# Side-Chain Requirements of a Minibinder for a UPF0250 Protein

The UPF0250 protein HKO88_09215, from a Xanthomonadales bacterium, poses a mixed chemical problem. Its binding site combines nonpolar side chains, which favor burial, with hydroxyl and backbone groups that need hydrogen-bond partners once water is displaced. An 84-residue minibinder must accommodate both.

Target sequence: MASVNPPKNTQNEQETLFEFPCKFPVKAMGRDEKSLEALVTGIVLRHAELWMDEPVTTIPSSSGTYLSVTVTIEATSKPQLDRIYQDLTDCEQVLIAL

Starting binder: MSKLLKEFFEATLGVKSSEDFKFMEKYLKARGVKFTEKGGRAPYKLKPKSKSLKSLKKKGKKNPSVLKKAEEAFKKFEFILNKN

Here is the predicted structure of the unmutated complex.
């Protein structure tokens, strides 16, 4: 018996919203310390190039406890992104990244 | 409890109220995103998804913008965590 309606397991649920190459903002948060921006930037740009002159930006969190660093890259493949997020995960100063 | 997660969602996803944060956290957990908070860090992983989305989607219809943010956030989390 064939499935009459595409079920919840359609490829849209499993497919990414991202088609390569694409503009991809990498965001990482850590404590508000001088080295955080340089650490995050270095990790990300080890594997990617900035998207068209977009500067690395930082935003202090509302309490001032944390700093959010955004590095917007040209993402070219999923394995490239996997390497970036693995290195961010390995960096103790990065408390969470998306 | 999770000040880090709340401020992270605020800074990266524009989630500003405590109600919206709690909804976002519940939605992501129901979709299988698990945050493991230890040592001041909040790494995350994807576990088998929960089946109880119906009530969350109904609650989210009271605030359609936060539901849309939660759905978009999940897709990014899923994309990052889904390794080949």
């Amino acid at each position: 018996m064939a499935s009459v309606n595409p079920p919840k397991n359609t490829q849209n649920e499993q497919e990414t919203l991202f088609e390569f190459p694409c503009k991809f903002p990498v965001k990482a948060m850590g404590r508000d310390e001088k080295s955080l921006e340089a650490l995050v930037t270095g990790i990300v740009l080890r594997h990617a190039e900035l998207w068209m002159d977009e500067p690395v930006t930082t935003i202090p969190s509302s309490s001032g406890t944390y700093l959010s660093v955004t590095v917007t890259i040209e993402a070219t493949s999923k394995p490239q992104l996997d390497r970036i997020y693995q290195d961010l995960t390995d960096c103790e100063q990065v408390l969470i990244a998306l | 409890m999770s000040k880090l997660l709340k401020e992270f969602f605020e800074a990266t996803l524009g989630v500003k109220s405590s109600e919206d944060f709690k909804f976002m956290e519940k939605y992501l957990k129901a979709r299988g995103v698990k945050f493991t908070e230890k040592g001041g860090r909040a790494p995350y992983k994807l576990k088998p998804k929960s089946k109880s989305l119906k009530s969350l989607k109904k609650k989210g219809k009271k605030n359609p913008s936060v539901l849309k943010k939660a759905e978009e956030a999940f897709k990014k989390f899923e994309f990052i965590l889904n390794k080949n």

All structures and outcomes here come from computational prediction, and real binding may differ. Each step mutates the binder and is compared with the reference, the best design up to that point.

## The first helix and the target's sheet

Against the target, E7Q/F8V/K76F makes for a much worse predicted binder, with no reliable bound structure. In the reference, binder Glu7 hydrogen-bonds to target Ser61 and Ser63, while binder Phe8 covers target Met29 and Ile96 through Leu98. Binder Lys76 hydrogen-bonds to the backbone of target Pro25 and Leu98. Valine offers less surface and phenylalanine's side chain cannot donate such bonds, so either may contribute.

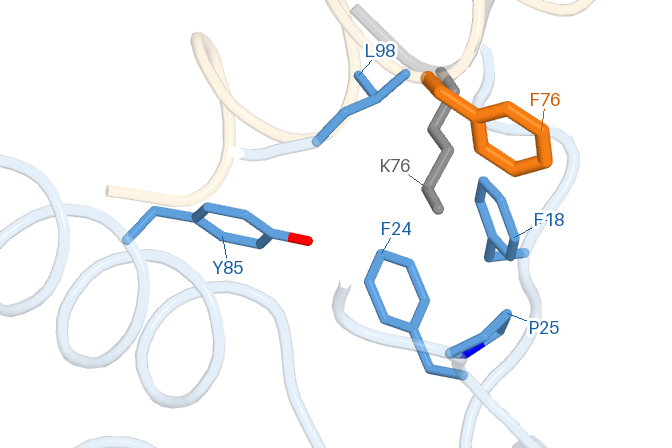
K76F overlaid on the reference pose near target Phe24, Pro25 and Leu98, with the old side chain gray, the new one orange and target residues blue. The close-ups each come from a single predicted structure, whose polar contacts are dashed; the discussion ignores those that don't recur across predictions.

When L4Y/A11N/A42R/I80E is modeled, the complex is strongly destabilized and its geometry uncertain. Binder Leu4 originally rests on target Met29, Tyr66, Leu95 and Ile96, and binder Ile80 on target Tyr85 and Leu98. Both patches are largely nonpolar, and burying glutamate at the second is probably costly.

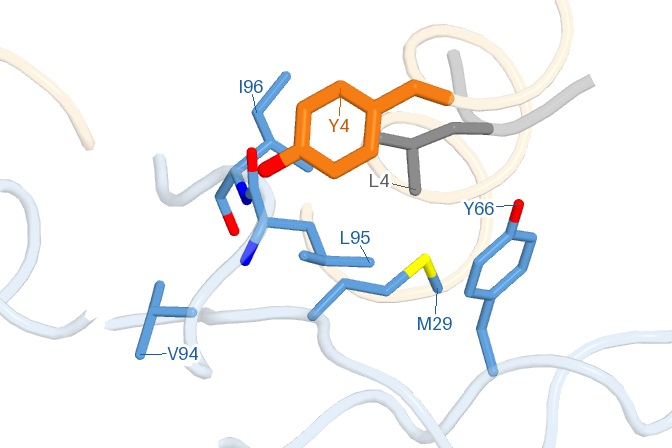
L4Y overlaid on the reference pose, with target Met29, Tyr66, Leu95 and Ile96.

In essence, F8L/A11Y/L13R/E78F pushes predicted binding sharply downward, leaving no dependable pose. The binder's small Ala11 only grazes target Met29 and Ser68, but tyrosine may overfill that space. Binder Leu13 lies just within reach of target Leu98, where arginine would bring charge beside a hydrocarbon side chain.

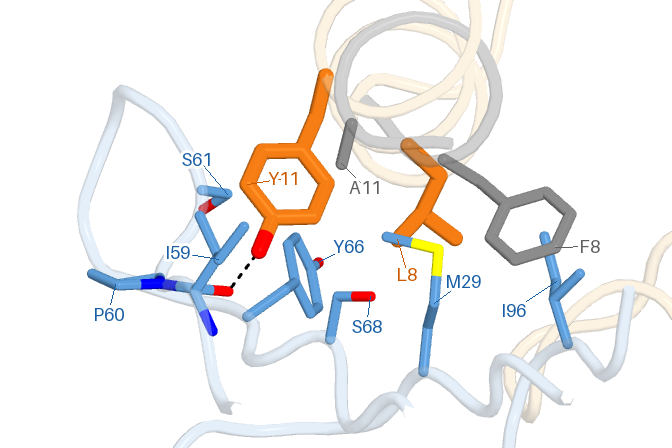
F8L and A11Y, with target Met29, Ile59, Tyr66 and Ile96.

Following L4S/F8V/T12Q/F79E, the binder is expected to hold the target far less tightly, and cannot be placed with confidence. Besides shrinking Leu4 and Phe8, this step removes the binder's Phe79 ring from target Phe18, Phe20, Phe24, Lys78 and Leu81. Nonpolar burial plausibly suffers at both ends of the interface.

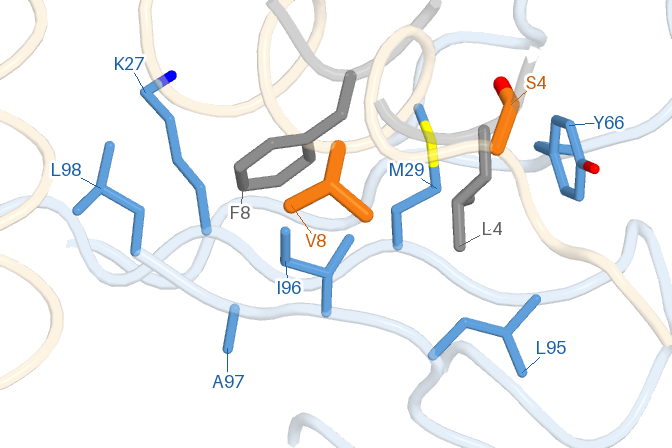
F8V and L4S overlaid on the reference pose, with target Met29, Tyr66, Ile96 and Leu98.

## The target's terminal strand and neighboring helix

T12V/Y44L/I80F, compared with the reference, produces much looser predicted binding and no trustworthy pose. Binder Tyr44, on the second strand, lies against target Ile96 and Ala97 and hydrogen-bonds to the latter's backbone. Leucine lacks the hydroxyl for this role, and phenylalanine at binder position 80 may crowd target Tyr85.

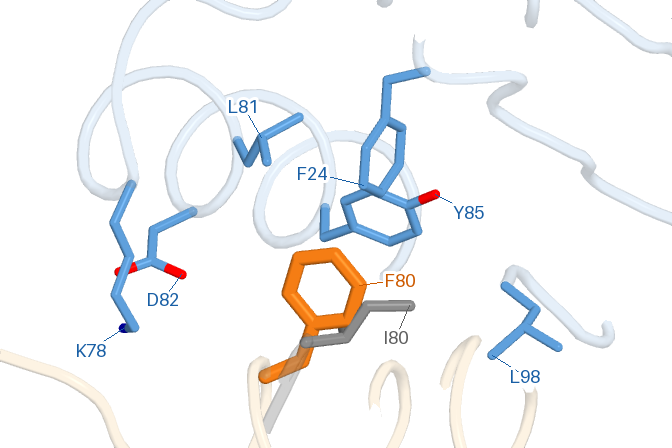
I80F, with target Leu81, Tyr85 and Leu98.

Against the target, L4F/E10K/R41E makes for a worse predicted binder. Binder Phe4 keeps leucine's partners, but Lys10 loses the hydrogen bond to target Ser62, to which binder Glu7 shifts. The binder's loop residue Arg41 had bonded to the backbone of target Thr89, Cys91 and Val94, whereas Glu41 makes no lasting contact. Backbone carbonyls at a helix end favor a positive donor, making this charge reversal a plausible cause.

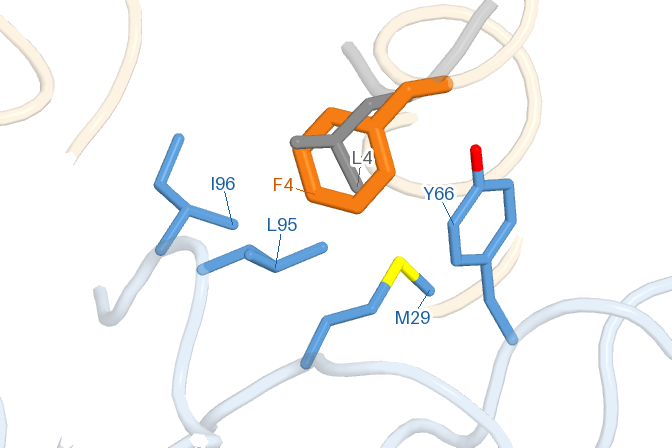
L4F, with target Met29, Tyr66, Leu95 and Ile96.

When A11V/E25Y/K47E/F79Y is modeled, the complex is stabilized, and this variant becomes the reference. Binder Val11 sits against target Met29, Ile59, Ser61 and Ser68, apparently filling space that alanine leaves open. Binder Tyr79 keeps most of phenylalanine's partners, though not target Phe20, and binder positions 25 and 47 stay off the interface. Valine is an attractive explanation but is not tested alone.

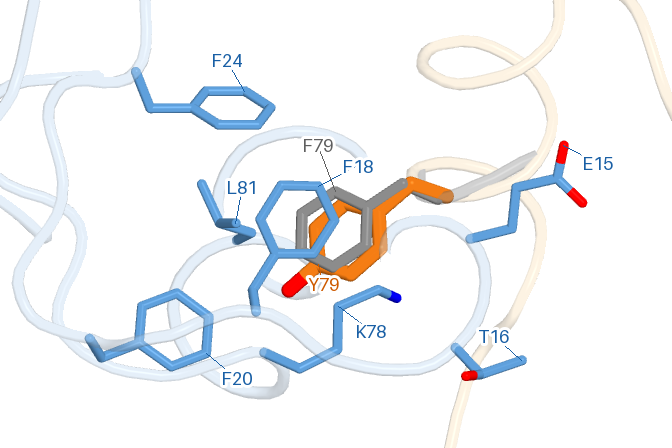
F79Y, with target Phe18, Phe20, Phe24, Lys78 and Leu81.

In essence, V11A/K26E/T36S/P64K pushes predicted binding downward. Back at alanine, binder position 11 only brushes target Met29, Ile59 and Ser68, and binder Tyr44 loses its packing against target Ala97. This fits a preference for more bulk at position 11, although the other mutations, all outside the interface, could act indirectly.

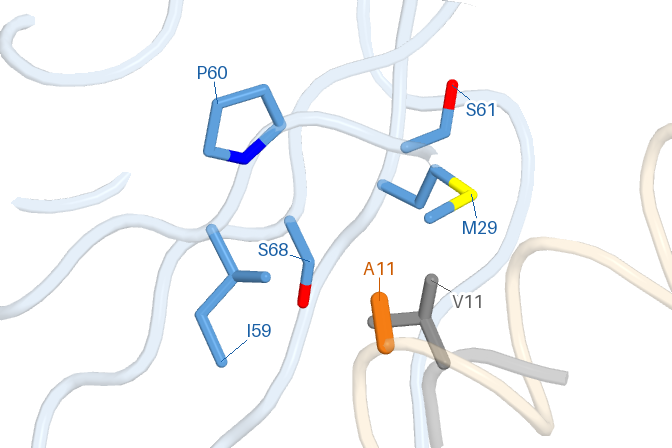
V11A, with target Met29, Ile59, Ser61 and Ser68.

## The serine loop and the binder's supporting structure

Following E7M/F74Y/K76F/I80V, the binder is expected to bind far less tightly, with no convincing arrangement on the target. Methionine is a poor substitute for binder Glu7 as a partner for the target's serine hydroxyls. K76F again removes a donor to the target backbone, while I80V shortens the side chain facing target Tyr85 and Leu98.

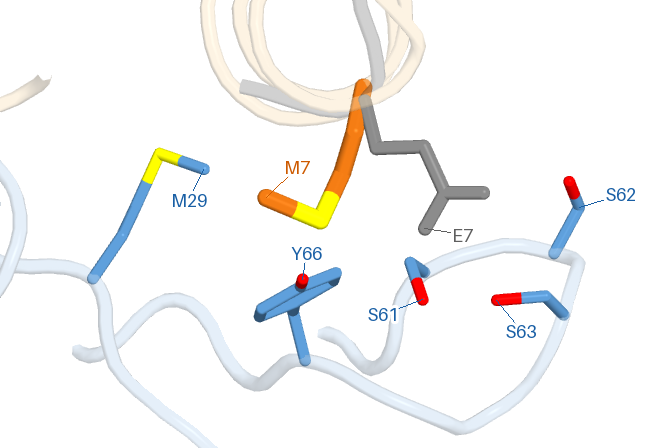
E7M, with target Ser61, Ser62, Ser63 and Tyr66.

F21K, compared with the reference, produces tighter predicted binding and is carried forward. Neither side chain at this position in the binder's second helix makes steady contact with the target. Elsewhere, binder Thr12 gains a hydrogen bond to target Ser68, while binder Leu4, Phe8 and Glu10 lose interactions with target Ile96, Ala97 and Ser62, respectively. The mutation is isolated, but the contacts do not clearly explain its benefit.

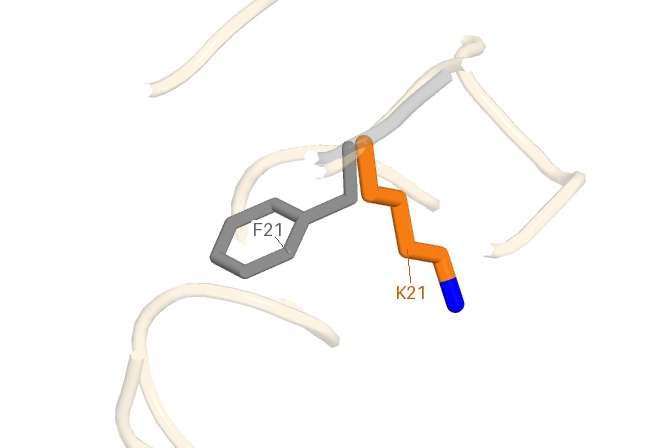
F21K, with no target residue near enough to be drawn.

Against the target, V11N/K38R/A42E/Y79K makes for a much worse predicted binder whose placement is unresolved. Asparagine puts an amide where binder Val11 meets target Met29 and Ile59. Lysine replaces the binder's Tyr79 ring among the target's phenylalanines and brings like charge near target Lys78. Both plausibly exchange favorable burial for a desolvation cost.

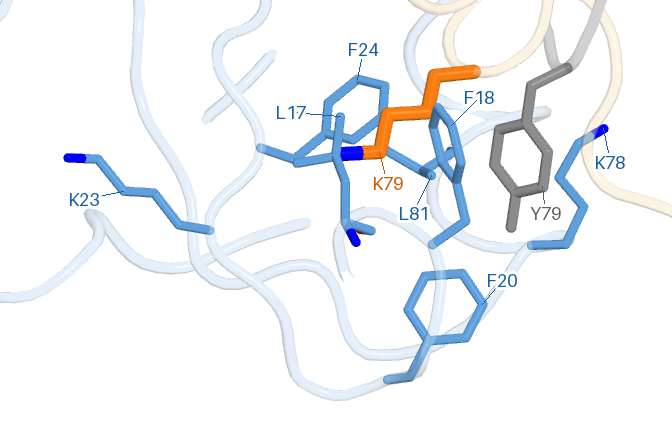
Y79K overlaid on the reference pose, with target Phe18, Phe20, Phe24 and Lys78.

When T36S is modeled, the complex is destabilized. This binder loop position has no steady target contact before or after, yet binder Ala42 loses its backbone hydrogen bond to target Leu95 and its packing on Ile96. Threonine's branching may help position the intervening segment. T36S could therefore also account for some of the decline seen when it accompanied V11A.

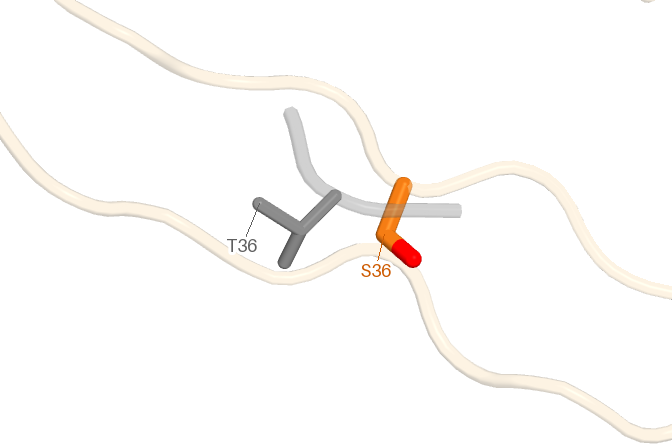
T36S, with no target residue near enough to be drawn.

## Packing and backbone contacts across the site

In essence, F8M/E10D/V11I/K76F pushes predicted binding sharply downward. Binder Met8 retains phenylalanine's partners, Ile11 extends to target Pro60, Tyr66, Leu67 and Ser68, and Asp10 falls out of contact. Binder Phe76 adds packing on target Tyr85 but forfeits the bonds to the Pro25 and Leu98 backbone, while binder Glu7 loses its serine bonds. The added packing apparently fails to offset the polar losses.

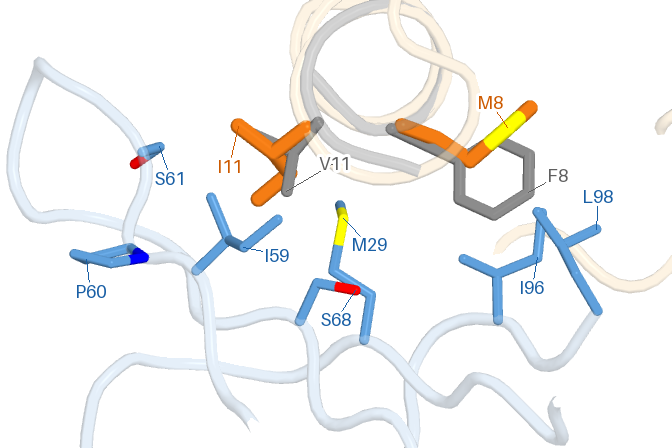
V11I and F8M, with target Met29, Ile59, Ser68, Ile96 and Leu98.

Following K3G/R41K/Y44H/F77L, the binder is expected to bind far less tightly. Binder Lys41 preserves arginine's backbone bonds, and Leu77 still meets target Leu98. However, binder Gly3 gives up the hydrogen bond to target Thr65, and His44 no longer engages target Ile96 or Ala97. These losses are the likelier causes, and glycine may also loosen the first helix.

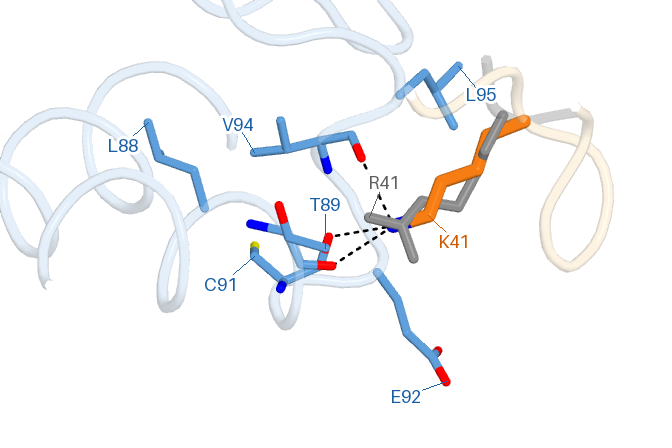
R41K, with target Thr89, Cys91, Val94 and Leu95.

V11I/R31E/V33L, compared with the reference, produces tighter predicted binding and becomes the new reference. Binder Ile11 keeps valine's contacts with target Met29, Ile59 and Ser61 and adds Pro60, Tyr66, Leu67 and Ser68. Binder positions 31 and 33 remain off the interface. Better filling is the likeliest explanation, which suggests that the earlier variant containing Ile11 suffers from its other mutations.

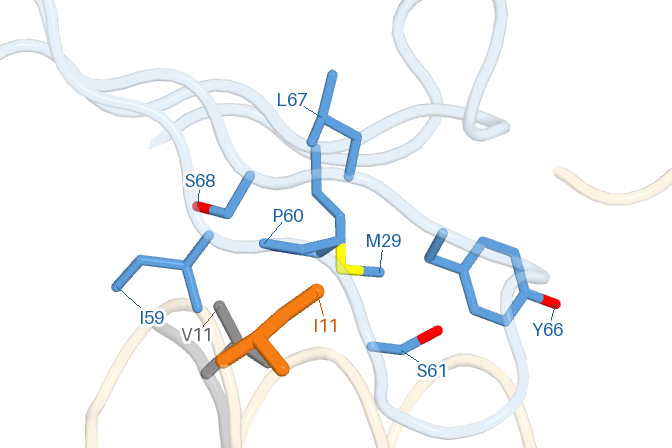
V11I, with target Met29, Ile59, Pro60, Tyr66 and Ser68.

Against the target, F8I/G40Y/Y79W/N84D makes for a much worse predicted binder, without a credible pose. Isoleucine reshapes binder position 8, and tryptophan may be too large for position 79 beside target Phe18 and Phe24. Binder Gly40, which skirts target Leu95, may also permit a loop shape that tyrosine disfavors.

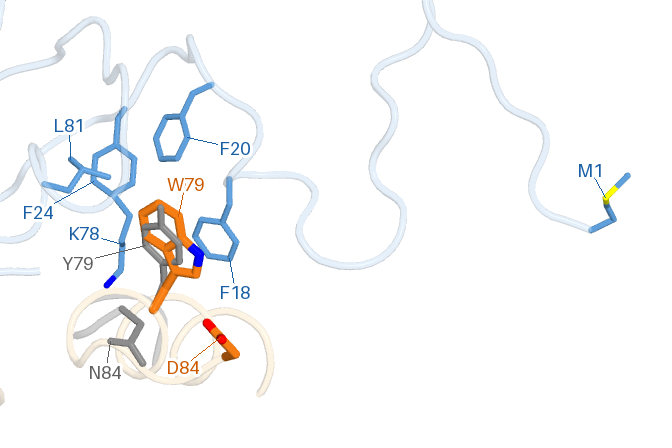
Y79W and N84D, with target Phe18, Phe24, Lys78 and Leu81.

## What the target asks of a binder

The best design carries A11I/F21K/E25Y/R31E/V33L/K47E/F79Y. It is predicted to bind far better than the starting design, with a confidently modeled interface.

Final binder: MSKLLKEFFEITLGVKSSEDKKFMYKYLKAEGLKFTEKGGRAPYKLEPKSKSLKSLKKKGKKNPSVLKKAEEAFKKFEYILNKN

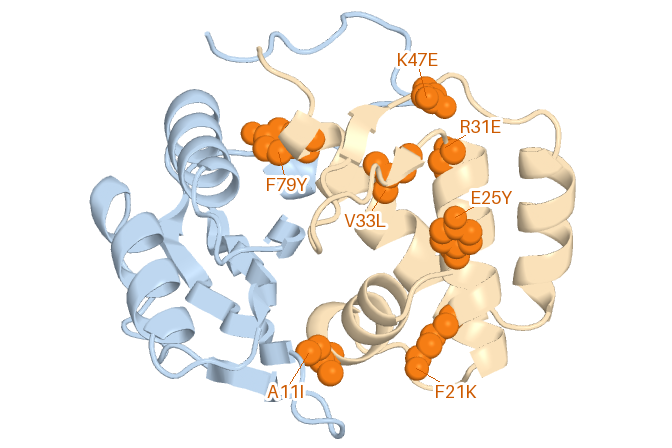
The final complex, with the target pale blue, the binder pale orange and side chains that differ from the start as orange spheres.

The predictions favor a nonpolar face on the binder's first helix, with Leu4, Phe8 and Ile11 gathered around target Met29. At position 11, a medium, branched hydrocarbon appears preferable to alanine, asparagine or tyrosine. On the binder's fourth helix, they favor tyrosine or phenylalanine at position 79, facing target Phe18 and Phe24, with Phe77 and Ile80 covering target Leu98.

Around this packing, the favored designs retain polar partners. Binder Lys3, Glu7 and Thr12 meet target Thr65, Ser63 and Ser68, while binder Arg41, Ala42, Tyr44 and Lys76 hydrogen-bond to the target's backbone. Away from the interface, binder Lys21 and Thr36 are each supported by a single-mutation comparison.

The predictions argue against negative charge at binder position 41, charge at 79 or 80, replacing Phe8, and trading the hydrogen bonds of Tyr44 or Lys76 for nonpolar side chains. These cautions come from combined mutations, so the cost of each remains an inference.